# Mutations in a nanobody directed at an SRPBCC family protein

The target was an SRPBCC family protein from a Gammaproteobacteria bacterium.

Target sequence: MKKTLFSSSSFVKYFTILPTVVVLSFYTPFAQKIERAFIEEELTRVETNPDQSIEISINAPLQFVFDFLSTRLNEYIADARSLEFNHTSSESSGELGKGSVRKLTMEDNDFLIQRFLQFDPPFSYAYLTDMEESTLQAPLNYSLARYEFSEPDEGKTLVRVSVVYEPSSRLLAFFVRRVFNSALRKDFQRAREIIESNYQQTTQ

Starting nanobody, numbered sequentially along the chain: EVQLVESGGGLVQAGESLRLSCAASGSSVSRAFVGWYRQPPGKQREGVAAISSLGDTHYAESVKGRFAISKANAKNTVYLQMNSLRPEDTAVYYCKVFINRRDYWGQGTQVTVSS

All structures and binding effects described here, however plausible, were computed rather than measured.

## Variant 1

The nanobody mutations p.Phe33Tyr/p.Thr57Lys were strongly disfavored by the calculation relative to the starting design, the first reference. Phe33 in CDR1 had lain against target Pro139, Leu172, Phe175 and Val179, while Thr57 only grazed target Ser182. That nonpolar patch may suit a hydroxyl poorly, but no reliable pose emerged to show it.

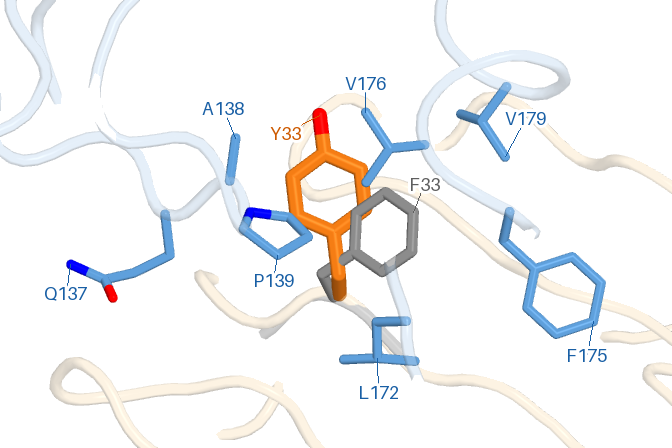
p.Phe33Tyr overlaid on the reference pose, with the old side chain gray, the new one orange, and target residues including Pro139, Leu172 and Phe175 blue. Dashes in these pictures mark polar contacts in a single prediction; only those that persist from model to model count as bonds in the text.

## Variant 2

The combination p.Phe33Trp/p.Asp56Gln/p.Asp103Ser was predicted to diminish binding greatly, and could not be placed with confidence. Tryptophan may have crowded the nonpolar patch. The other mutations put at risk Asp56's salt bridge to target Lys186 and Asp103's hydrogen bond to target Ser169.

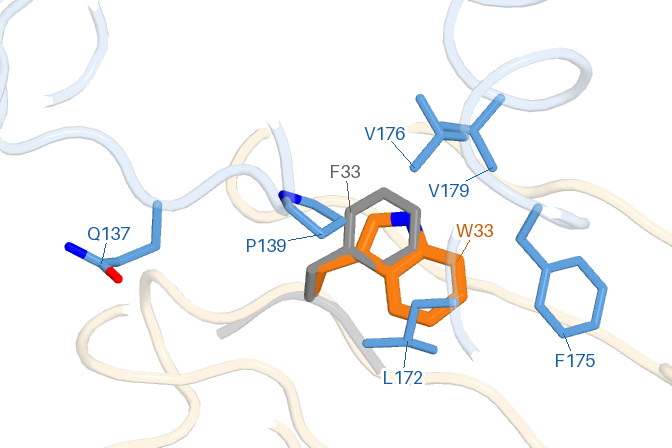
p.Phe33Trp overlaid on the reference pose, near target Pro139, Leu172 and Phe175.

## Variant 3

The pair p.Phe33Ile/p.Ile99Leu was computed to be highly unfavorable. Phe33 had covered the nonpolar patch and Ile99 in CDR3 had touched target Gln137. Both replacements remained hydrophobic, suggesting that shape mattered, although the variant's pose was too uncertain to interpret.

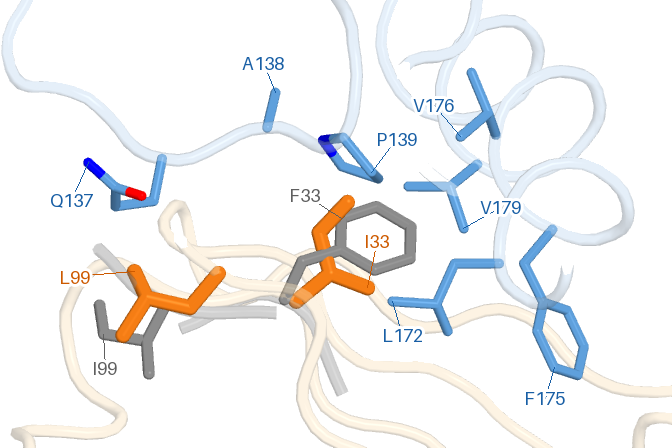
p.Phe33Ile/p.Ile99Leu overlaid on the reference pose, near target Gln137, Pro139 and Phe175.

## Variant 4

The calculation strongly disfavored p.His58Tyr/p.Arg101Ile and yielded no dependable complex. His58 in CDR2 had rested on target Phe175 and Arg178, and the backbone of Arg101 in CDR3 had hydrogen-bonded to target Gln137. Either interaction could in principle have survived, so these contacts did not explain the result.

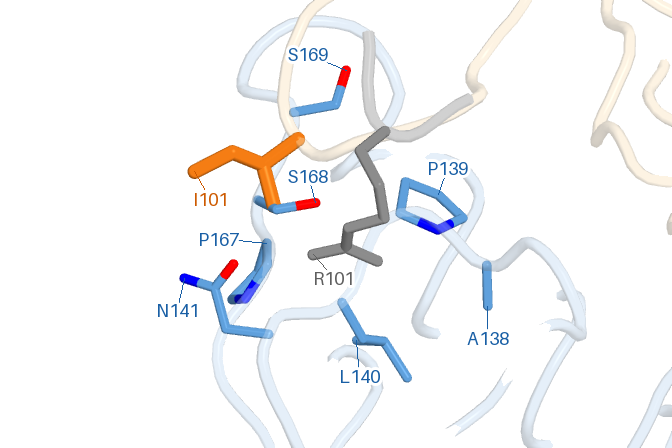
p.Arg101Ile overlaid on the reference pose, near target Ala138, Leu140 and Ser168.

## Variant 5

On its own, p.Leu54Ala was predicted to diminish binding sharply. Leu54 in CDR2 had packed against Leu136 in a target loop, and the variant had no convincing pose. Alanine's methyl group was probably too short to preserve this hydrophobic contact.

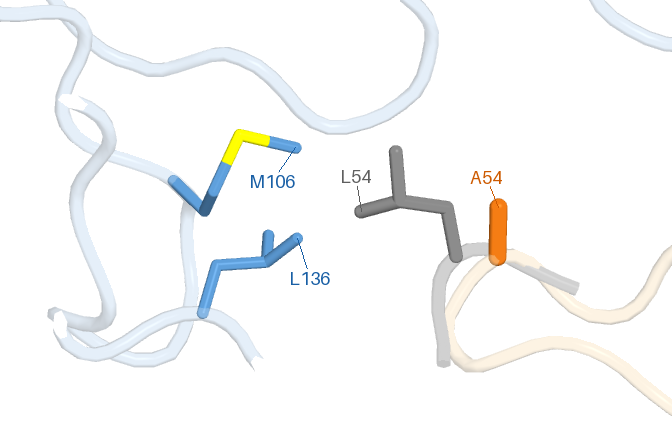
p.Leu54Ala beside target Met106 and Leu136.

## Variant 6

The CDR3 pair p.Lys96Glu/p.Asp103Glu was favored by the calculation and became the reference. Lys96 had touched target Leu171, whereas Glu96 met target Leu172. Glu103 kept the hydrogen bond to target Ser169 and, being one methylene longer, also reached Leu172, which binder Phe33 no longer touched. Binder Phe98 gained contact with target Ser168. The longer reach or the more negative charge may have helped, but neither mutation was tested alone.

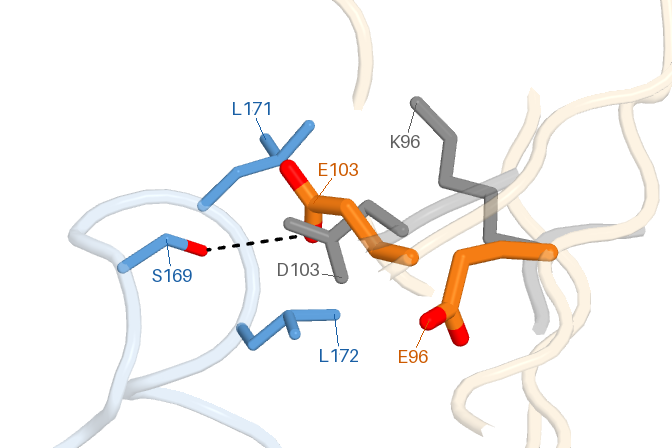
p.Lys96Glu/p.Asp103Glu beside target Ser169, Leu171 and Leu172.

## Variant 7

The triple mutation p.Glu96Leu/p.Arg101Leu/p.Glu103Asn was computed to be very unfavorable. In the reference, both glutamates had contacted target Leu172, and Arg101 had formed a salt bridge with target Glu132. Removing three charges may have disturbed CDR3, although no trustworthy pose was available for comparison.

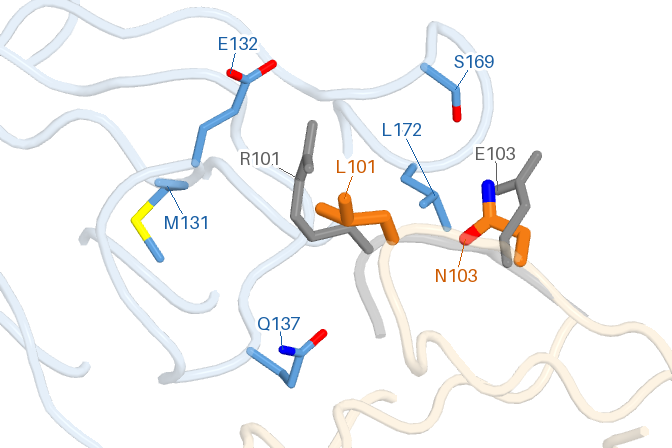
p.Arg101Leu/p.Glu103Asn overlaid on the reference pose, near target Glu132, Ser169 and Leu172.

## Variant 8

In CDR2, p.Ser52Thr/p.Asp56Arg was predicted to boost binding, and both mutations were carried forward. Asp56 had contacted Ala183 and paired with Lys186 on a target helix; Arg56 instead formed a salt bridge with Asp79 in a target loop. Thr52, like the serine, only brushed target Val179. Elsewhere, binder Leu54 gained contact with target Asp108 and binder Glu96 hydrogen-bonded to target Ser169, while binder Arg31 and His58 lost some packing. A long cation reaching an acidic loop plausibly contributed.

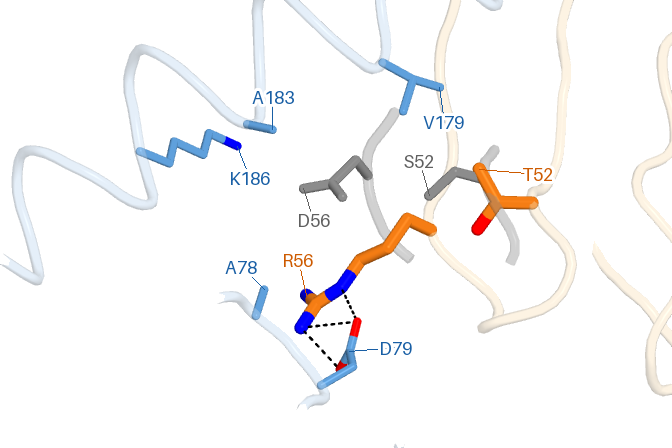
p.Ser52Thr/p.Asp56Arg among target Asp79, Val179, Ala183 and Lys186.

## Variant 9

The single mutation p.His58Ile was computed to be favorable and entered the reference. His58 had by then packed only against target Val179, whereas Ile58 engaged Phe175, Arg178 and Val179 along the target helix. A branched hydrocarbon apparently suited this largely nonpolar face better than a polar ring. Binder Glu103 and Trp105 also gained contact with target Leu172 and Leu171, respectively, while binder Phe33 lost target Leu172 and Val179.

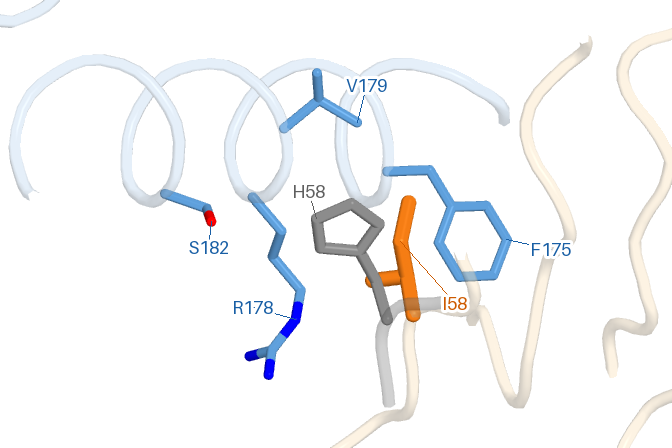
p.His58Ile beside target Phe175, Arg178 and Val179.

## Variant 10

The pair p.Ser53His/p.Arg101Phe was heavily disfavored by the calculation, with no confidently placed complex. Ser53 had hydrogen-bonded to the backbone of target Gln137, and the Arg101 side chain to that of target Ala138 and Leu140. Phenylalanine cannot supply such bonds, and histidine may have been too bulky to stand in for serine.

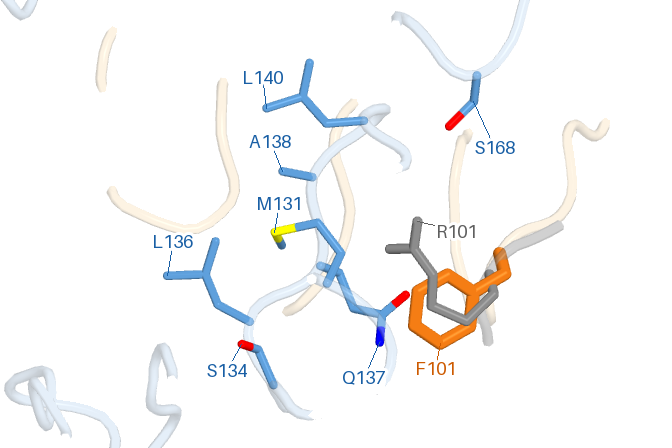
p.Arg101Phe near target Met131, Gln137, Ala138 and Leu140.

## Variant 11

Binding was predicted to diminish with p.Ala50Gly/p.Arg56Ile. Gly50 kept little of alanine's contact with target Phe175. Ile56 gave up the salt bridge to target Asp79 and scarcely reached target Ser182, while binder Arg31 and Leu54 lost contacts with target Asp108. New packing elsewhere, on target Leu172 and Val179, apparently did not compensate.

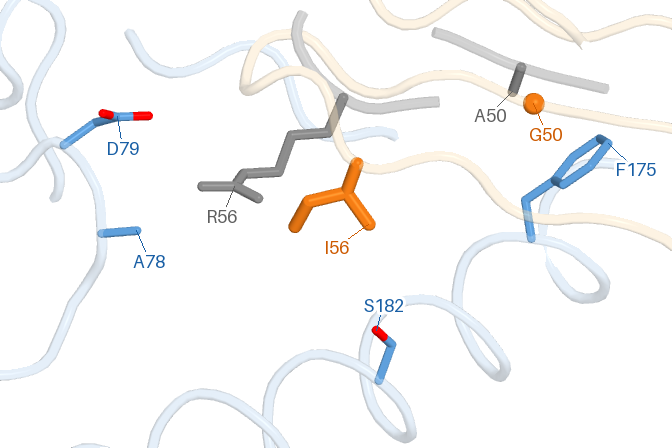
p.Ala50Gly/p.Arg56Ile with target Asp79, Phe175 and Ser182.

## Variant 12

The adjacent mutations p.Asn100Thr/p.Arg101Tyr were computed to be strongly unfavorable. Both positions kept their backbone hydrogen bonds to target Gln137. Tyr101 made new bonds to target Ser134 and Gln137, but lost arginine's bonds to target Ala138 and Leu140. The pose shifted, and binder Glu103 and Trp105 lost their packing on target Leu172 and Leu171. The new polar contacts may thus have come at the expense of the wider fit.

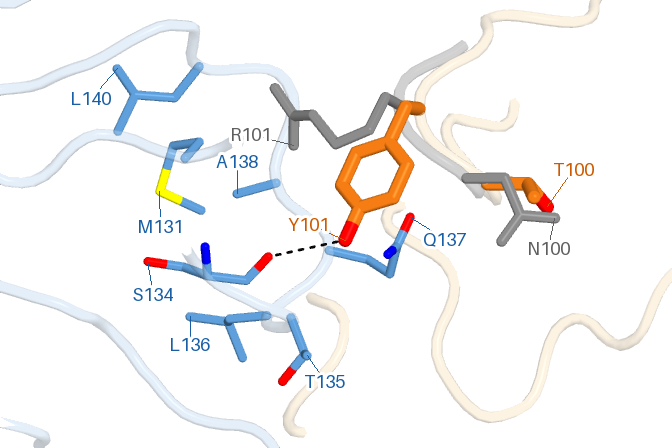
p.Asn100Thr/p.Arg101Tyr near target Ser134, Gln137, Ala138 and Leu140.

## Variant 13

The calculation disfavored p.Arg31Lys/p.Arg101Leu. Lys31 preserved the salt bridge to target Asp110 and the hydrogen bond to the backbone of target Asp108. Leu101 lay against target Met131 and Glu132 but made none of the hydrogen bonds to target Gln137, Ala138 and Leu140. Their loss seemed the likelier cause, though it was not isolated.

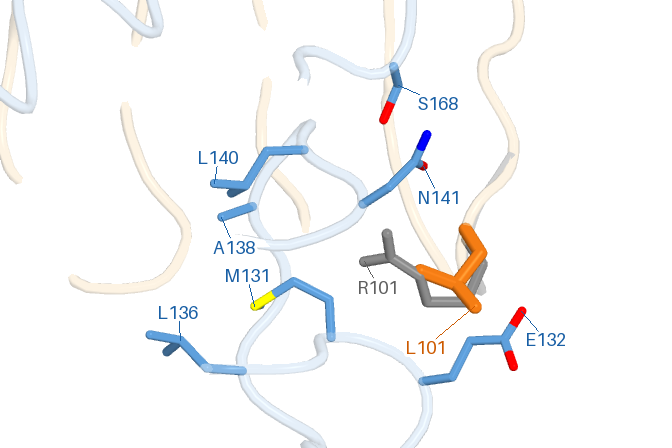
p.Arg101Leu near target Met131, Glu132, Ala138 and Leu140.

## Variant 14

The CDR2 set p.Ser53Gly/p.Leu54Phe/p.Tyr59Phe was predicted to diminish binding greatly. Gly53 lost serine's hydrogen bond and packing with target Gln137. Phe54 met the same target residues as leucine (Asp79, Met106, Asp108 and Leu136), and position 59 stayed marginal. Binder Arg56 lost its salt bridge to target Asp79, and binder Arg31 its bond to target Asp108, perhaps because added bulk or flexibility displaced CDR2.

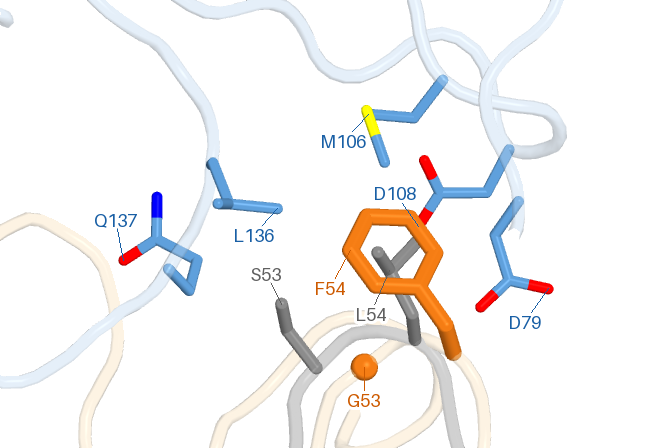
p.Ser53Gly/p.Leu54Phe among target Asp79, Met106, Asp108, Leu136 and Gln137.

## Variant 15

Together, p.Phe33Ser/p.Ala50Gly/p.Ile99Leu were predicted to boost binding, giving a new reference. Ser33 kept contact with target Phe175 but not Pro139, Gly50 hardly reached Phe175, and Leu99 stayed against target Gln137. Binder Thr52 now packed against target Phe175 and Val179, and binder Arg56 hydrogen-bonded to target Ser182, although binder Tyr37 lost target Phe175 and binder Ser53 lost target Gln137.

The smaller side chains may have let CDR2 settle closer to the target helix. Both p.Ala50Gly and p.Ile99Leu had appeared in disfavored variants, so their value could not be judged apart from their companions.

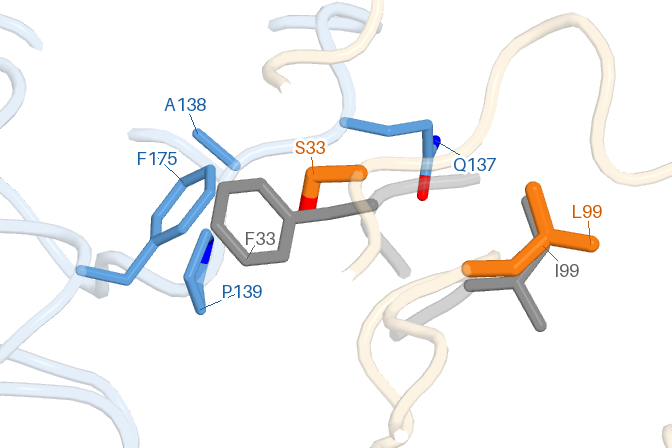
p.Phe33Ser/p.Ile99Leu near target Gln137, Pro139 and Phe175.

## Variant 16

The pair p.Ser33Gly/p.Arg101Met was computed to be highly unfavorable, and its binding mode remained unresolved. Glycine removed the side chain that had touched target Phe175, and methionine lacked arginine's donors for the backbone of target Ala138 and Leu140. Either loss could have been responsible.

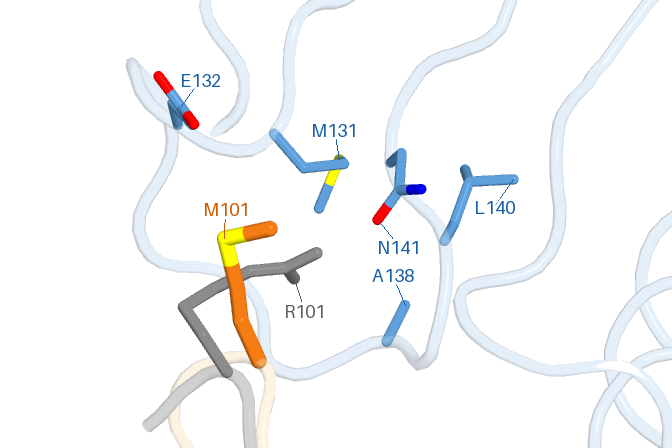
p.Arg101Met overlaid on the reference pose, near target Met131, Ala138 and Leu140.

## Variant 17

The calculation strongly disfavored p.Gly50Phe/p.Leu54Tyr. Phe50 reached target Pro139, Phe175 and Val179, but binder Ser33 and Thr52 lost target Phe175, and binder Ile58 lost target Phe174. Tyr54 kept leucine's contacts except that with target Asp108. The added rings may have propped the surfaces apart, displacing contacts that had fitted better.

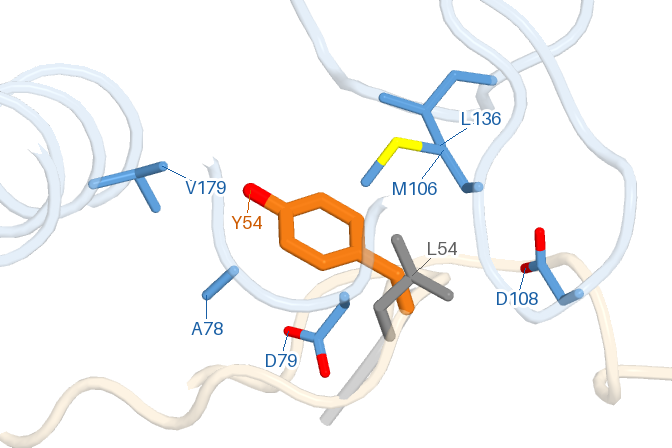
p.Leu54Tyr among target Asp79, Met106, Asp108 and Leu136.

## Final design and target preferences

Variant 15 was the best design overall, with a confidently modelled interface, and was strongly favored over the start by the calculation. It carried p.Phe33Ser/p.Ala50Gly/p.Ser52Thr/p.Asp56Arg/p.His58Ile/p.Lys96Glu/p.Ile99Leu/p.Asp103Glu.

Final sequence: EVQLVESGGGLVQAGESLRLSCAASGSSVSRASVGWYRQPPGKQREGVAGITSLGRTIYAESVKGRFAISKANAKNTVYLQMNSLRPEDTAVYYCEVFLNRREYWGQGTQVTVSS

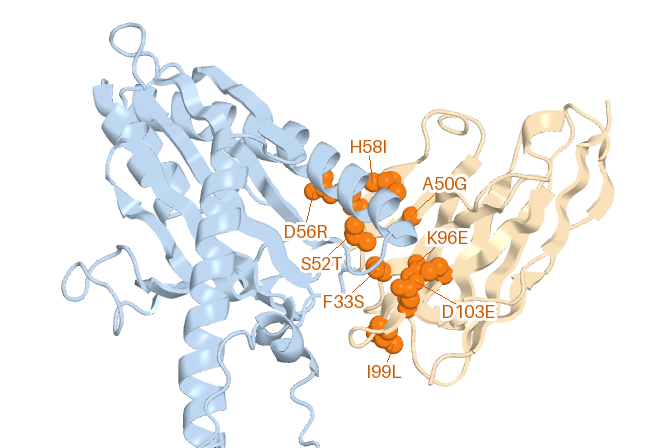
The final complex, with the target pale blue, the nanobody pale orange and side chains differing from the start as orange spheres.

The predictions favored compact side chains against the target's helical Phe175 and Val179: binder Ile58, the only gain isolated by a single mutation, alongside Thr52, Ser33 and Gly50. Framework Tyr37 and Trp105 covered target Leu171 and Leu172. Next to them, glutamates were favored jointly at binder positions 96 and 103, the latter bonding to target Ser169.

Toward the target's loops, the predictions favored leucine at binder position 54 and arginine at 101, whose side chain bonded to the backbone of target Ala138 and Leu140. Binder residues 98 to 100 held target Gln137 to Pro139. Basic residues at binder positions 31 and 56 met target aspartates, in the final model Asp110 and Asp187.

The predictions argued against shortening binder Leu54 to alanine. On the evidence of combined mutations only, they also argued against introducing new aromatic residues at binder positions 33, 50 or 54, and against replacing Arg101, since every variant that did so was disfavored.